# A nanobody against secoisolariciresinol dehydrogenase

The target, secoisolariciresinol dehydrogenase from Pentapetalae, possibly a single domain of the enzyme: MSANSSATPITKILDGKVALITGGASGIGESTTRLFVRHGAKVLIVDVQDDFGHSVCKDIGSDSISYIHCDVTNESNVEKAMDMAISKYGKLDIMFNNTGISSNIGSQI

The starting nanobody: QVQLQESGGGLVQAGGSLRLSCAASGSSSIIDAMGWYRQAPGKQREFVAISLEDVLAVAGSVKGRFTISRDNAKNTVYLQMNSLEPEDTAVYYCNVGDGRFLYWGQGTQVTVSA

Co-folded model of the target and the binder:
Amino acid sequence: MSANSSATPITKILDGKVALITGGASGIGESTTRLFVRHGAKVLIVDVQDDFGHSVCKDIGSDSISYIHCDVTNESNVEKAMDMAISKYGKLDIMFNNTGISSNIGSQI
Amino acid sequence: QVQLQESGGGLVQAGGSLRLSCAASGSSSIIDAMGWYRQAPGKQREFVAISLEDVLAVAGSVKGRFTISRDNAKNTVYLQMNSLEPEDTAVYYCNVGDGRFLYWGQGTQVTVSA
């Protein structure tokens, strides 16, 4: 009898992935942040709401979450946020934009 | 046992489009996660797109060119790939989670010629 190799016993579909989530300190962005971390992602929260952003990081309480102040309309701020994701986590796989959304399917700015 | 049926790969010229499909069947559990990964020759498998509960997201490198969508009635996830570049050449893998197990498709080749 051979073992079935069709699946692994874990559900971490984002294991080892690095996400940047704009507007991630509150609302839908915060919910997405928590969802991604629960599914194995490392998340950099990008927001202007520092108290909320730090509170989410403290609540999750792991090395898988970070926060940086970033006004997404400021090109220098966006560059610094992307640089931080790469310097801290080694890469950036996912960008979830939650600031001024118009969407049919998939994420848009 | 979840079975994944991937389709839509092939050869396309740069600037062209392809639509990948992955249908999941045989699950007695709700499928809450479906996504796409790719692996180019000599590189590690990298994330492309995910449909996770109500959230859709794509990799930064394909933003604006690739779109993920999902038909929950058919347990099918789609990857619409537009403005393809030679650098998008890879084996594309469907990935599905049902809350207990993570399942991988066999992969479908996408080749983008200059």

The site combined an N-terminal loop, a helix and adjoining strands. In the starting complex, the target's Ile13 lay among the binder's Ala33, Ile50, Asn95 and Leu102. The binder's CDR2 covered the target's helical Leu35, Phe36 and His39 and reached Phe96, while framework Phe47 rested against the target's Asp93 and Ile94.

All structures and binding changes described here were computational predictions, not experimental observations. Each step altered the parent sequence, meaning the best design up to that point. Residues are numbered sequentially along each chain, without an antibody numbering scheme.

## CDR2 and the target helix

Changing the binder's valine 55 to glutamate brought a predicted decline in binding. Val55 had nestled against the target's Leu35, Phe36 and Phe96, and the variant could not be placed reliably. A carboxylate is costly to remove from water, and this hydrophobic patch probably offered nothing in return.

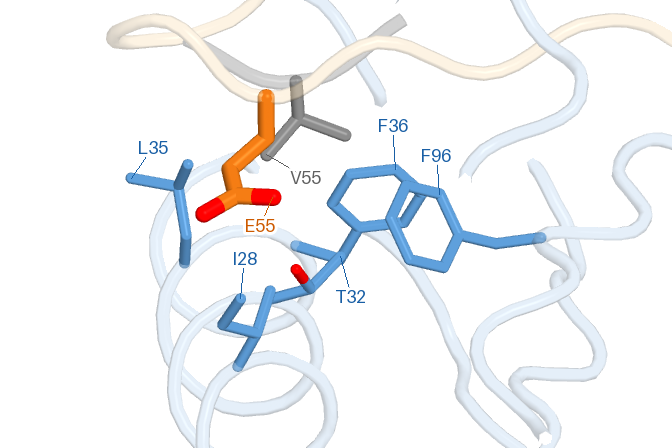
Valine 55 to glutamate near the target's Thr32, Leu35, Phe36 and Phe96, with the old side chain gray, the new one orange and target residues blue. Dashes in these pictures mark polar contacts in a single prediction; the discussion ignores those that don't recur across predictions.

The next step combined glutamate 53 to aspartate, valine 58 to threonine and aspartate 98 to alanine, after which predicted binding was weaker. In the parent, Glu53 had leaned on the target's Leu35, Val58 had grazed Ile94 and Met95, and Asp98 in CDR3 had made no lasting contact. The variant had no dependable binding geometry, and no single replacement could be blamed.

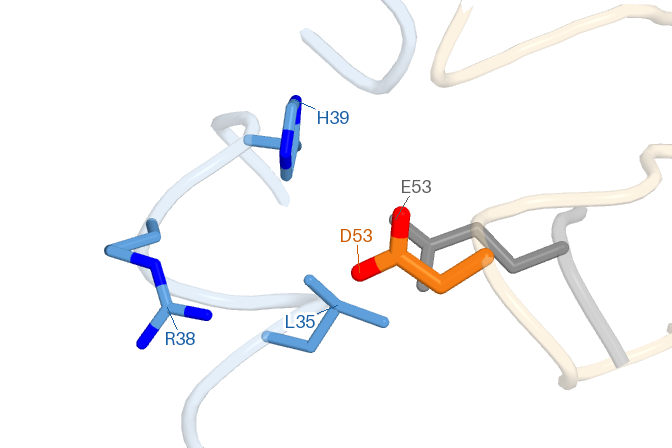
Glutamate 53 to aspartate, with the target's Leu35, Arg38 and His39.

According to the model, leucine 56 to valine likely had no effect on binding. Leu56 had only brushed the target's Phe96 and Ser107, and valine still brushed Phe96. So marginal a contact apparently tolerated a shorter side chain, and the parent was retained.

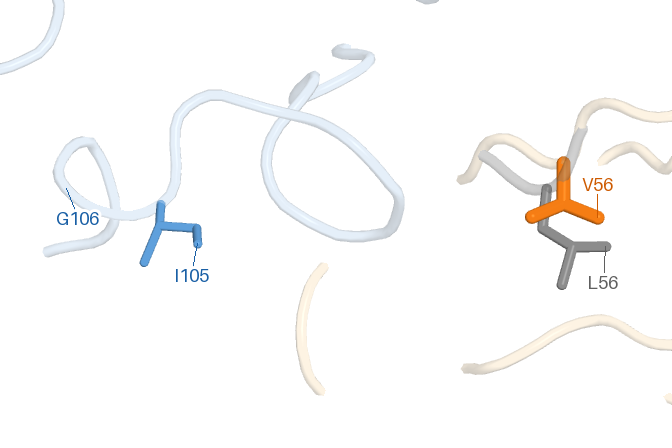
Leucine 56 to valine, with the target's Ile105 and Gly106.

## The edge of CDR3 and the helix face

The tyrosine 103 to phenylalanine variant behaved in the model as a binder equivalent to the parent, and was not adopted. Tyr103 in CDR3 had lain against the target's Ala7. Phenylalanine made no persistent contact, and the binder's Phe101 also left the target's Pro9, suggesting that neither these contacts nor the hydroxyl contributed much.

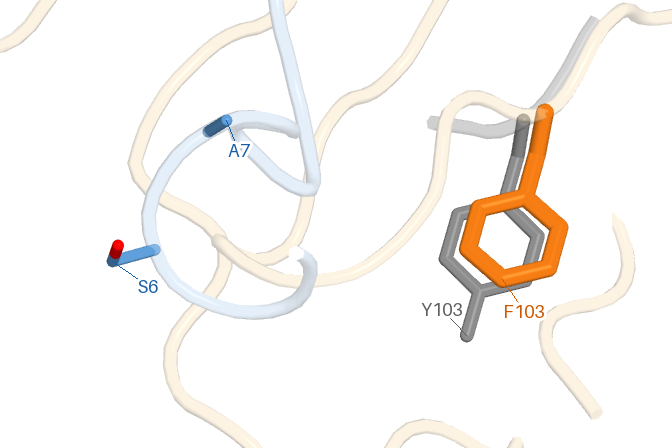
Tyrosine 103 to phenylalanine, with the target's Ser6 and Ala7.

Leucine 52 to lysine, in CDR2, was predicted to give a probably worse binder. Leu52 had fitted against the target's Leu35, Phe36 and His39, whereas lysine left the model without a credible arrangement. As at position 55, the likely cause was a charge pressed onto a largely nonpolar surface.

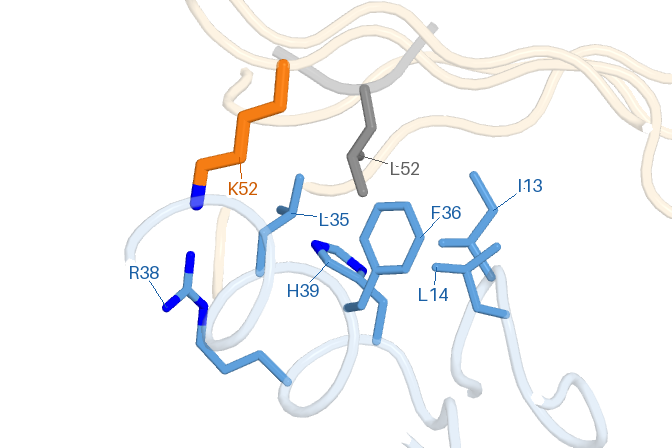
Leucine 52 to lysine, with the target's Ile13, Leu14, Leu35, Phe36 and His39.

## Along the N-terminal loop

Taken alone, the arginine 100 to lysine variant was expected to bind about as tightly as the parent. Arg100 in CDR3 had skimmed the target from Thr8 to Thr11, and lysine skimmed only Ile10 and Thr11. The guanidinium group seemed to have no special role, and the parent stood.

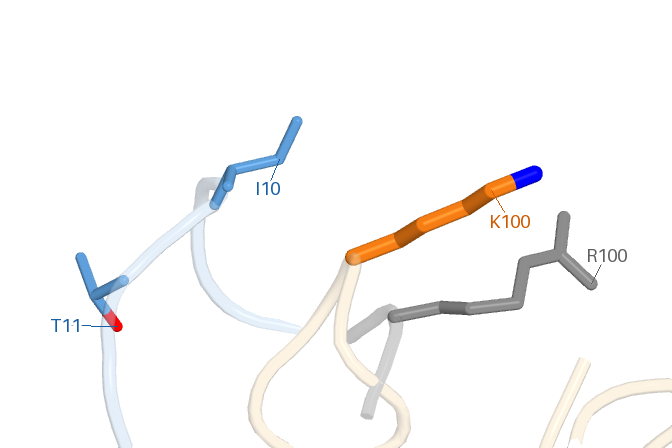
Arginine 100 to lysine, with the target's Ile10 and Thr11.

Changing tyrosine 103 to isoleucine produced a predicted improvement in binding, and this variant became the parent sequence. The contact with the target's Ala7 disappeared, the binder shifted, and its Leu102 lost a backbone hydrogen bond to the target's Thr8. These losses did not explain the gain. Since phenylalanine had been neutral, a branched aliphatic side chain may have suited the shifted arrangement better than a ring.

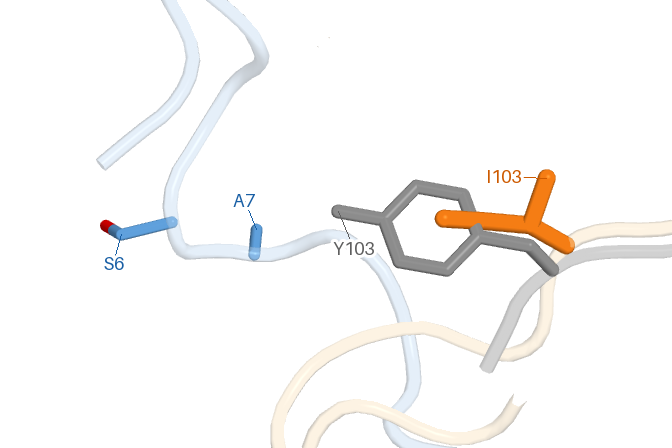
Tyrosine 103 to isoleucine, with the target's Ser6 and Ala7.

Computed binding after valine 96 to leucine was stronger, and the replacement was carried forward. Both side chains, at the base of CDR3, made only glancing contact with the target's Ile13, but the binder moved again. The benefit was perhaps indirect, with the longer side chain changing how the loop was supported.

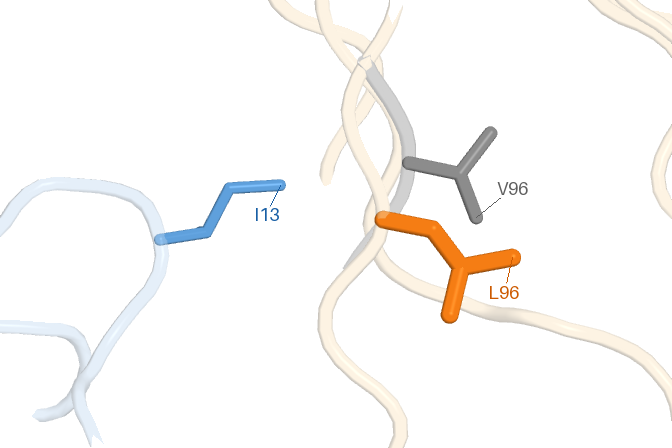
Valine 96 to leucine, with the target's Ile13.

The model indicated that methionine 34 to serine, in CDR1, likely diminished binding. Either residue scarcely reached the target's Ile13, so the contacts gave no explanation. This methionine usually points into a nanobody's core, where a small polar serine could have left the fold less well supported.

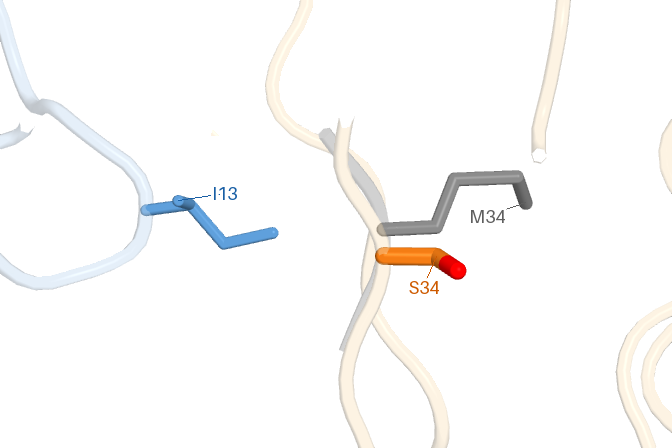
Methionine 34 to serine, with the target's Ile13.

## The strand beside CDR2

The valine 58 to tyrosine variant behaved in the model as a greatly improved binder and became the parent. Val58 had by then no regular contact with the target. Tyr58 formed a backbone-to-backbone hydrogen bond with the target's strand residue Met95, and the binder's Ala57 settled against the target's Phe36. Because that bond used no side-chain atoms, the ring presumably helped by favoring a placement in which the backbones could meet.

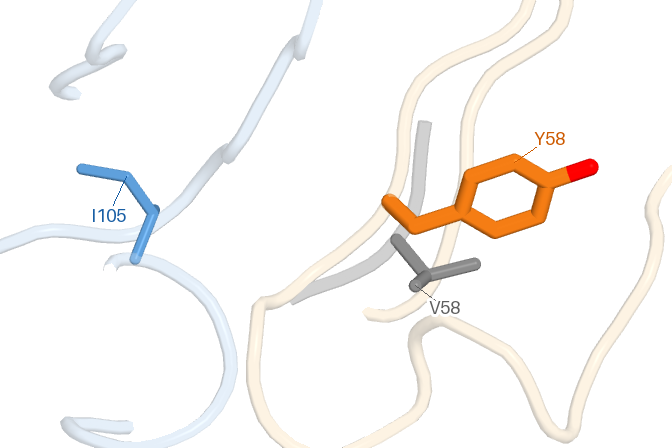
Valine 58 to tyrosine, with the target's Ile105.

## Around the target's Ile13 and Thr11

Glycine 97 to alanine, in CDR3, was predicted to be a probably neutral change. The added methyl group turned a slight touch on the target's Ile13 into real packing, and the binder's Arg100 gained a backbone hydrogen bond with the target's Ile10. The extra contacts brought no clear advantage, so the parent kept its glycine.

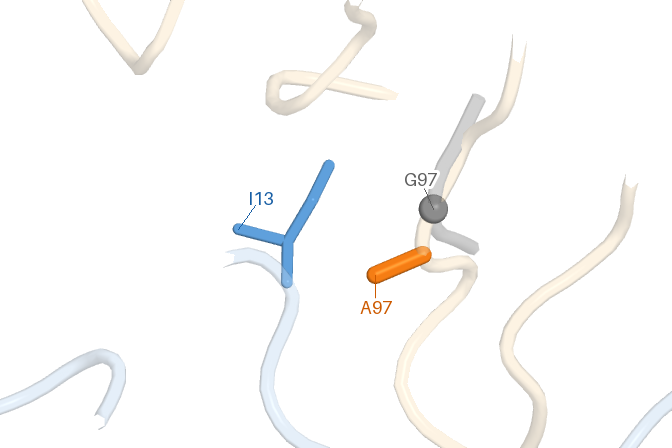
Glycine 97 to alanine, with the target's Ile13.

Taken together, alanine 33 to glycine, glycine 97 to alanine and arginine 100 to tyrosine gave a variant expected to bind more tightly than the parent, and all three were kept. Position 33 in CDR1 largely withdrew from the target's Ile13 while Ala97 closed against it, and the binder's Leu52 gained contact with the target's Ile13 and Leu14. Tyr100 preserved a backbone hydrogen bond to the target's Thr11 that Arg100 had made in the parent.

The surface around Ile13 may thus have become a better fit. Ala97 had been neutral alone, however, and the other replacements were not tested singly, so the gain could be credited only to the combination.

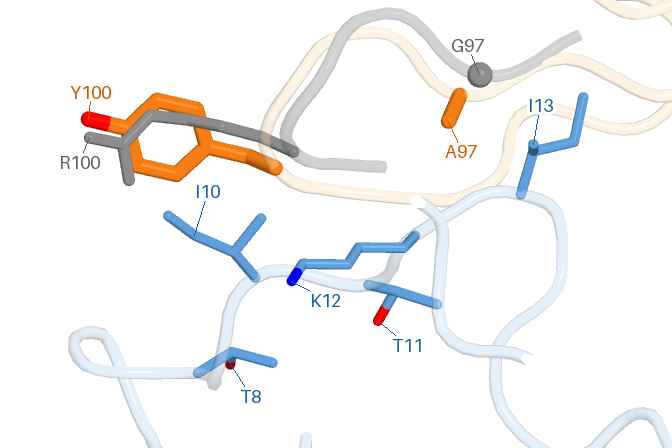
Arginine 100 to tyrosine and glycine 97 to alanine, with the target's Ile10, Thr11, Lys12 and Ile13.

Changing tyrosine 100 to aspartate brought no appreciable shift in predicted binding, and tyrosine stayed. The backbone bond to the target's Thr11 gave way to packing against Ile10. With arginine and lysine also comparable earlier, this position appeared tolerant of either charge and did not seem to need a ring.

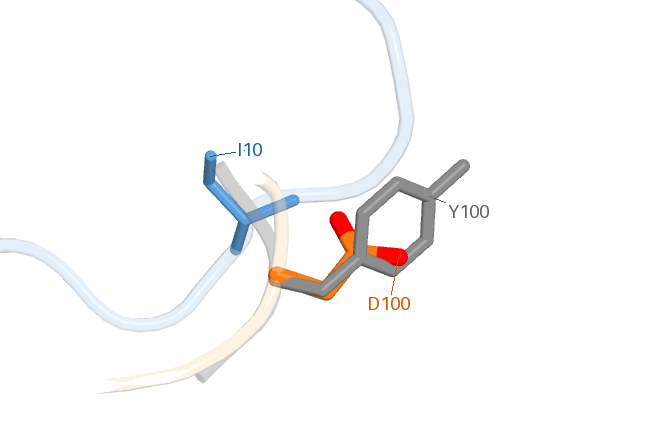
Tyrosine 100 to aspartate, with the target's Ile10.

## The CDR2 surface

Predicted binding after leucine 52 to proline was far weaker. Leu52 had come to bridge the target's loop, at Ile13 and Leu14, and its helix, at Leu35, Phe36 and His39. No convincing complex emerged with proline, which lacks leucine's reach and could also have distorted CDR2. Together with the lysine result, this suggested a need for both nonpolar character and a suitable shape.

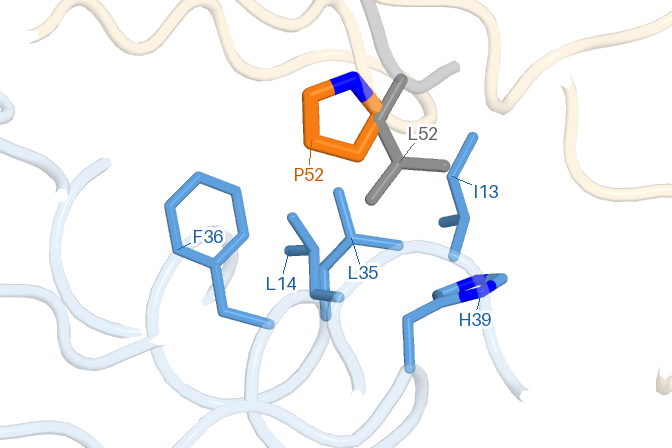
Leucine 52 to proline, laid onto the parent's pose, with the target's Ile13, Leu14, Leu35, Phe36 and His39.

By the model's account, tyrosine 58 to glutamine likely diminished binding severely. The backbone bond to the target's Met95 vanished, leaving only faint contact with Asp93, Ile94 and Met95. The binder's Ala57 also came away from the target's Phe36, and a new contact between the binder's Phe47 and the target's Lys17 did not compensate. Glutamine offered the same backbone atoms as tyrosine, as had valine, which strengthened the inference that the aromatic side chain favored the pairing.

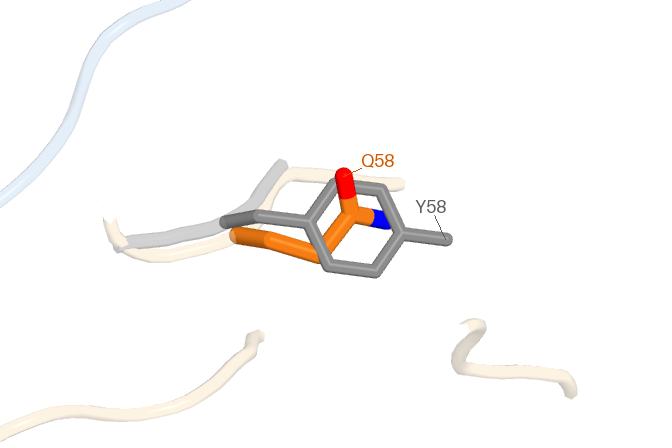
Close-up of tyrosine 58 to glutamine, with no target residue near enough to be drawn.

The leucine 56 to methionine variant behaved in the model as the parent's equal and was not taken up. Both side chains merely grazed the target's Phe96. The binder's Leu52 lost its contact with the target's Ile13, apparently at little cost.

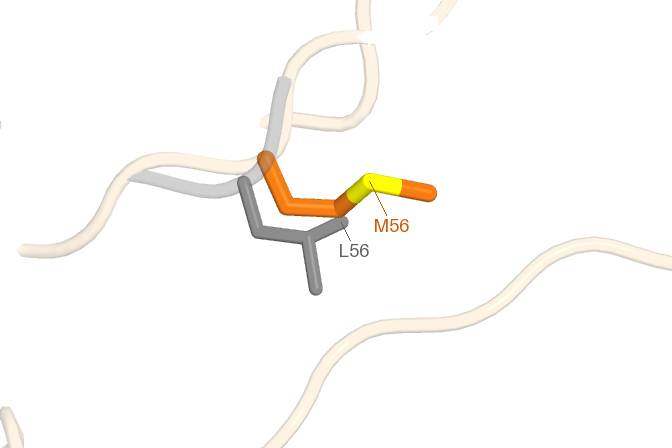
Close-up of leucine 56 to methionine, with no target residue near enough to be drawn.

Leucine 56 to isoleucine was computed to be a probably neutral change, leaving the parent in place. The light touch on the target's Phe96 persisted. Leucine, valine, methionine and isoleucine had all performed alike, as would be expected at a position on the margin of the interface.

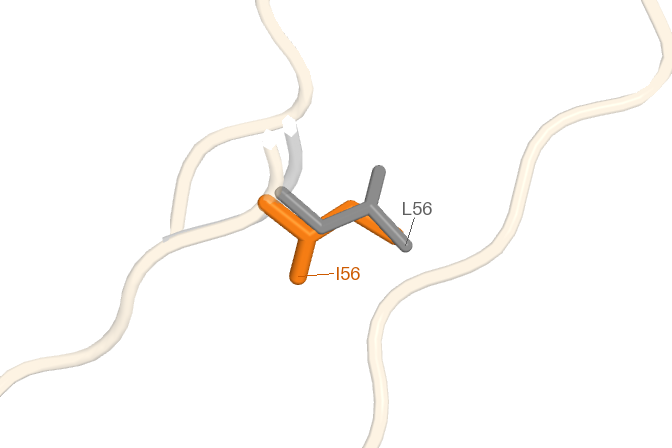
Close-up of leucine 56 to isoleucine, with no target residue near enough to be drawn.

## The interface as a whole

The best design overall had this sequence: QVQLQESGGGLVQAGGSLRLSCAASGSSSIIDGMGWYRQAPGKQREFVAISLEDVLAYAGSVKGRFTISRDNAKNTVYLQMNSLEPEDTAVYYCNLADGYFLIWGQGTQVTVSA

It differed from the start by Gly33, Tyr58, Leu96, Ala97, Tyr100 and Ile103. Its interface was modelled with confidence, and its predicted binding was far stronger than that of the starting nanobody.

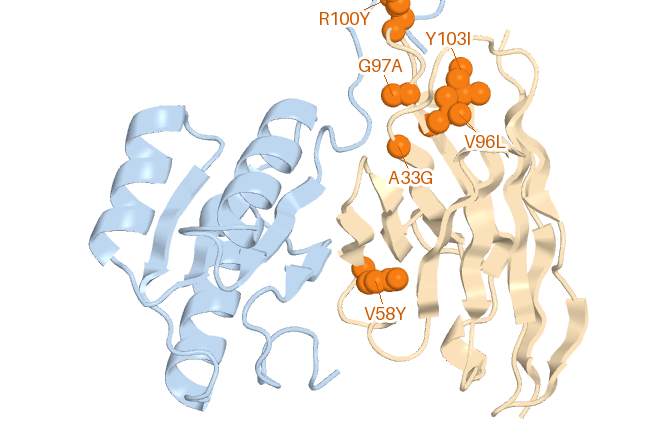
The whole final complex, with the target pale blue, the binder pale orange and the side chains that differ from the start as orange spheres.

The predictions favored a hydrophobic CDR2 face, with the binder's Leu52 spanning the target's loop and helix and Val55 covering Thr32, Leu35, Phe36 and Phe96. Beside it they favored tyrosine at binder position 58, whose backbone bonded to the target's Met95 while Ala57 met Phe36. The target's Ile13 was enclosed by the binder's Ile50, Leu52 and Ala97, with the small residues Gly33 and Ala97 supported only as part of a combination with Tyr100. Framework Tyr37 and Phe47 contacted the target's Lys17 and Asp93–Ile94, respectively, but were never varied.

Away from the main contacts, the predictions preferred leucine to valine at binder position 96, isoleucine to an aromatic residue at 103, and methionine to serine at 34. Position 56 accepted each nonpolar side chain tried, and position 100 accepted charged or aromatic ones. What the predictions advised against was lysine or proline at 52, glutamate at 55 and glutamine at 58, replacements that disrupted either the nonpolar face or the backbone pairing next to it.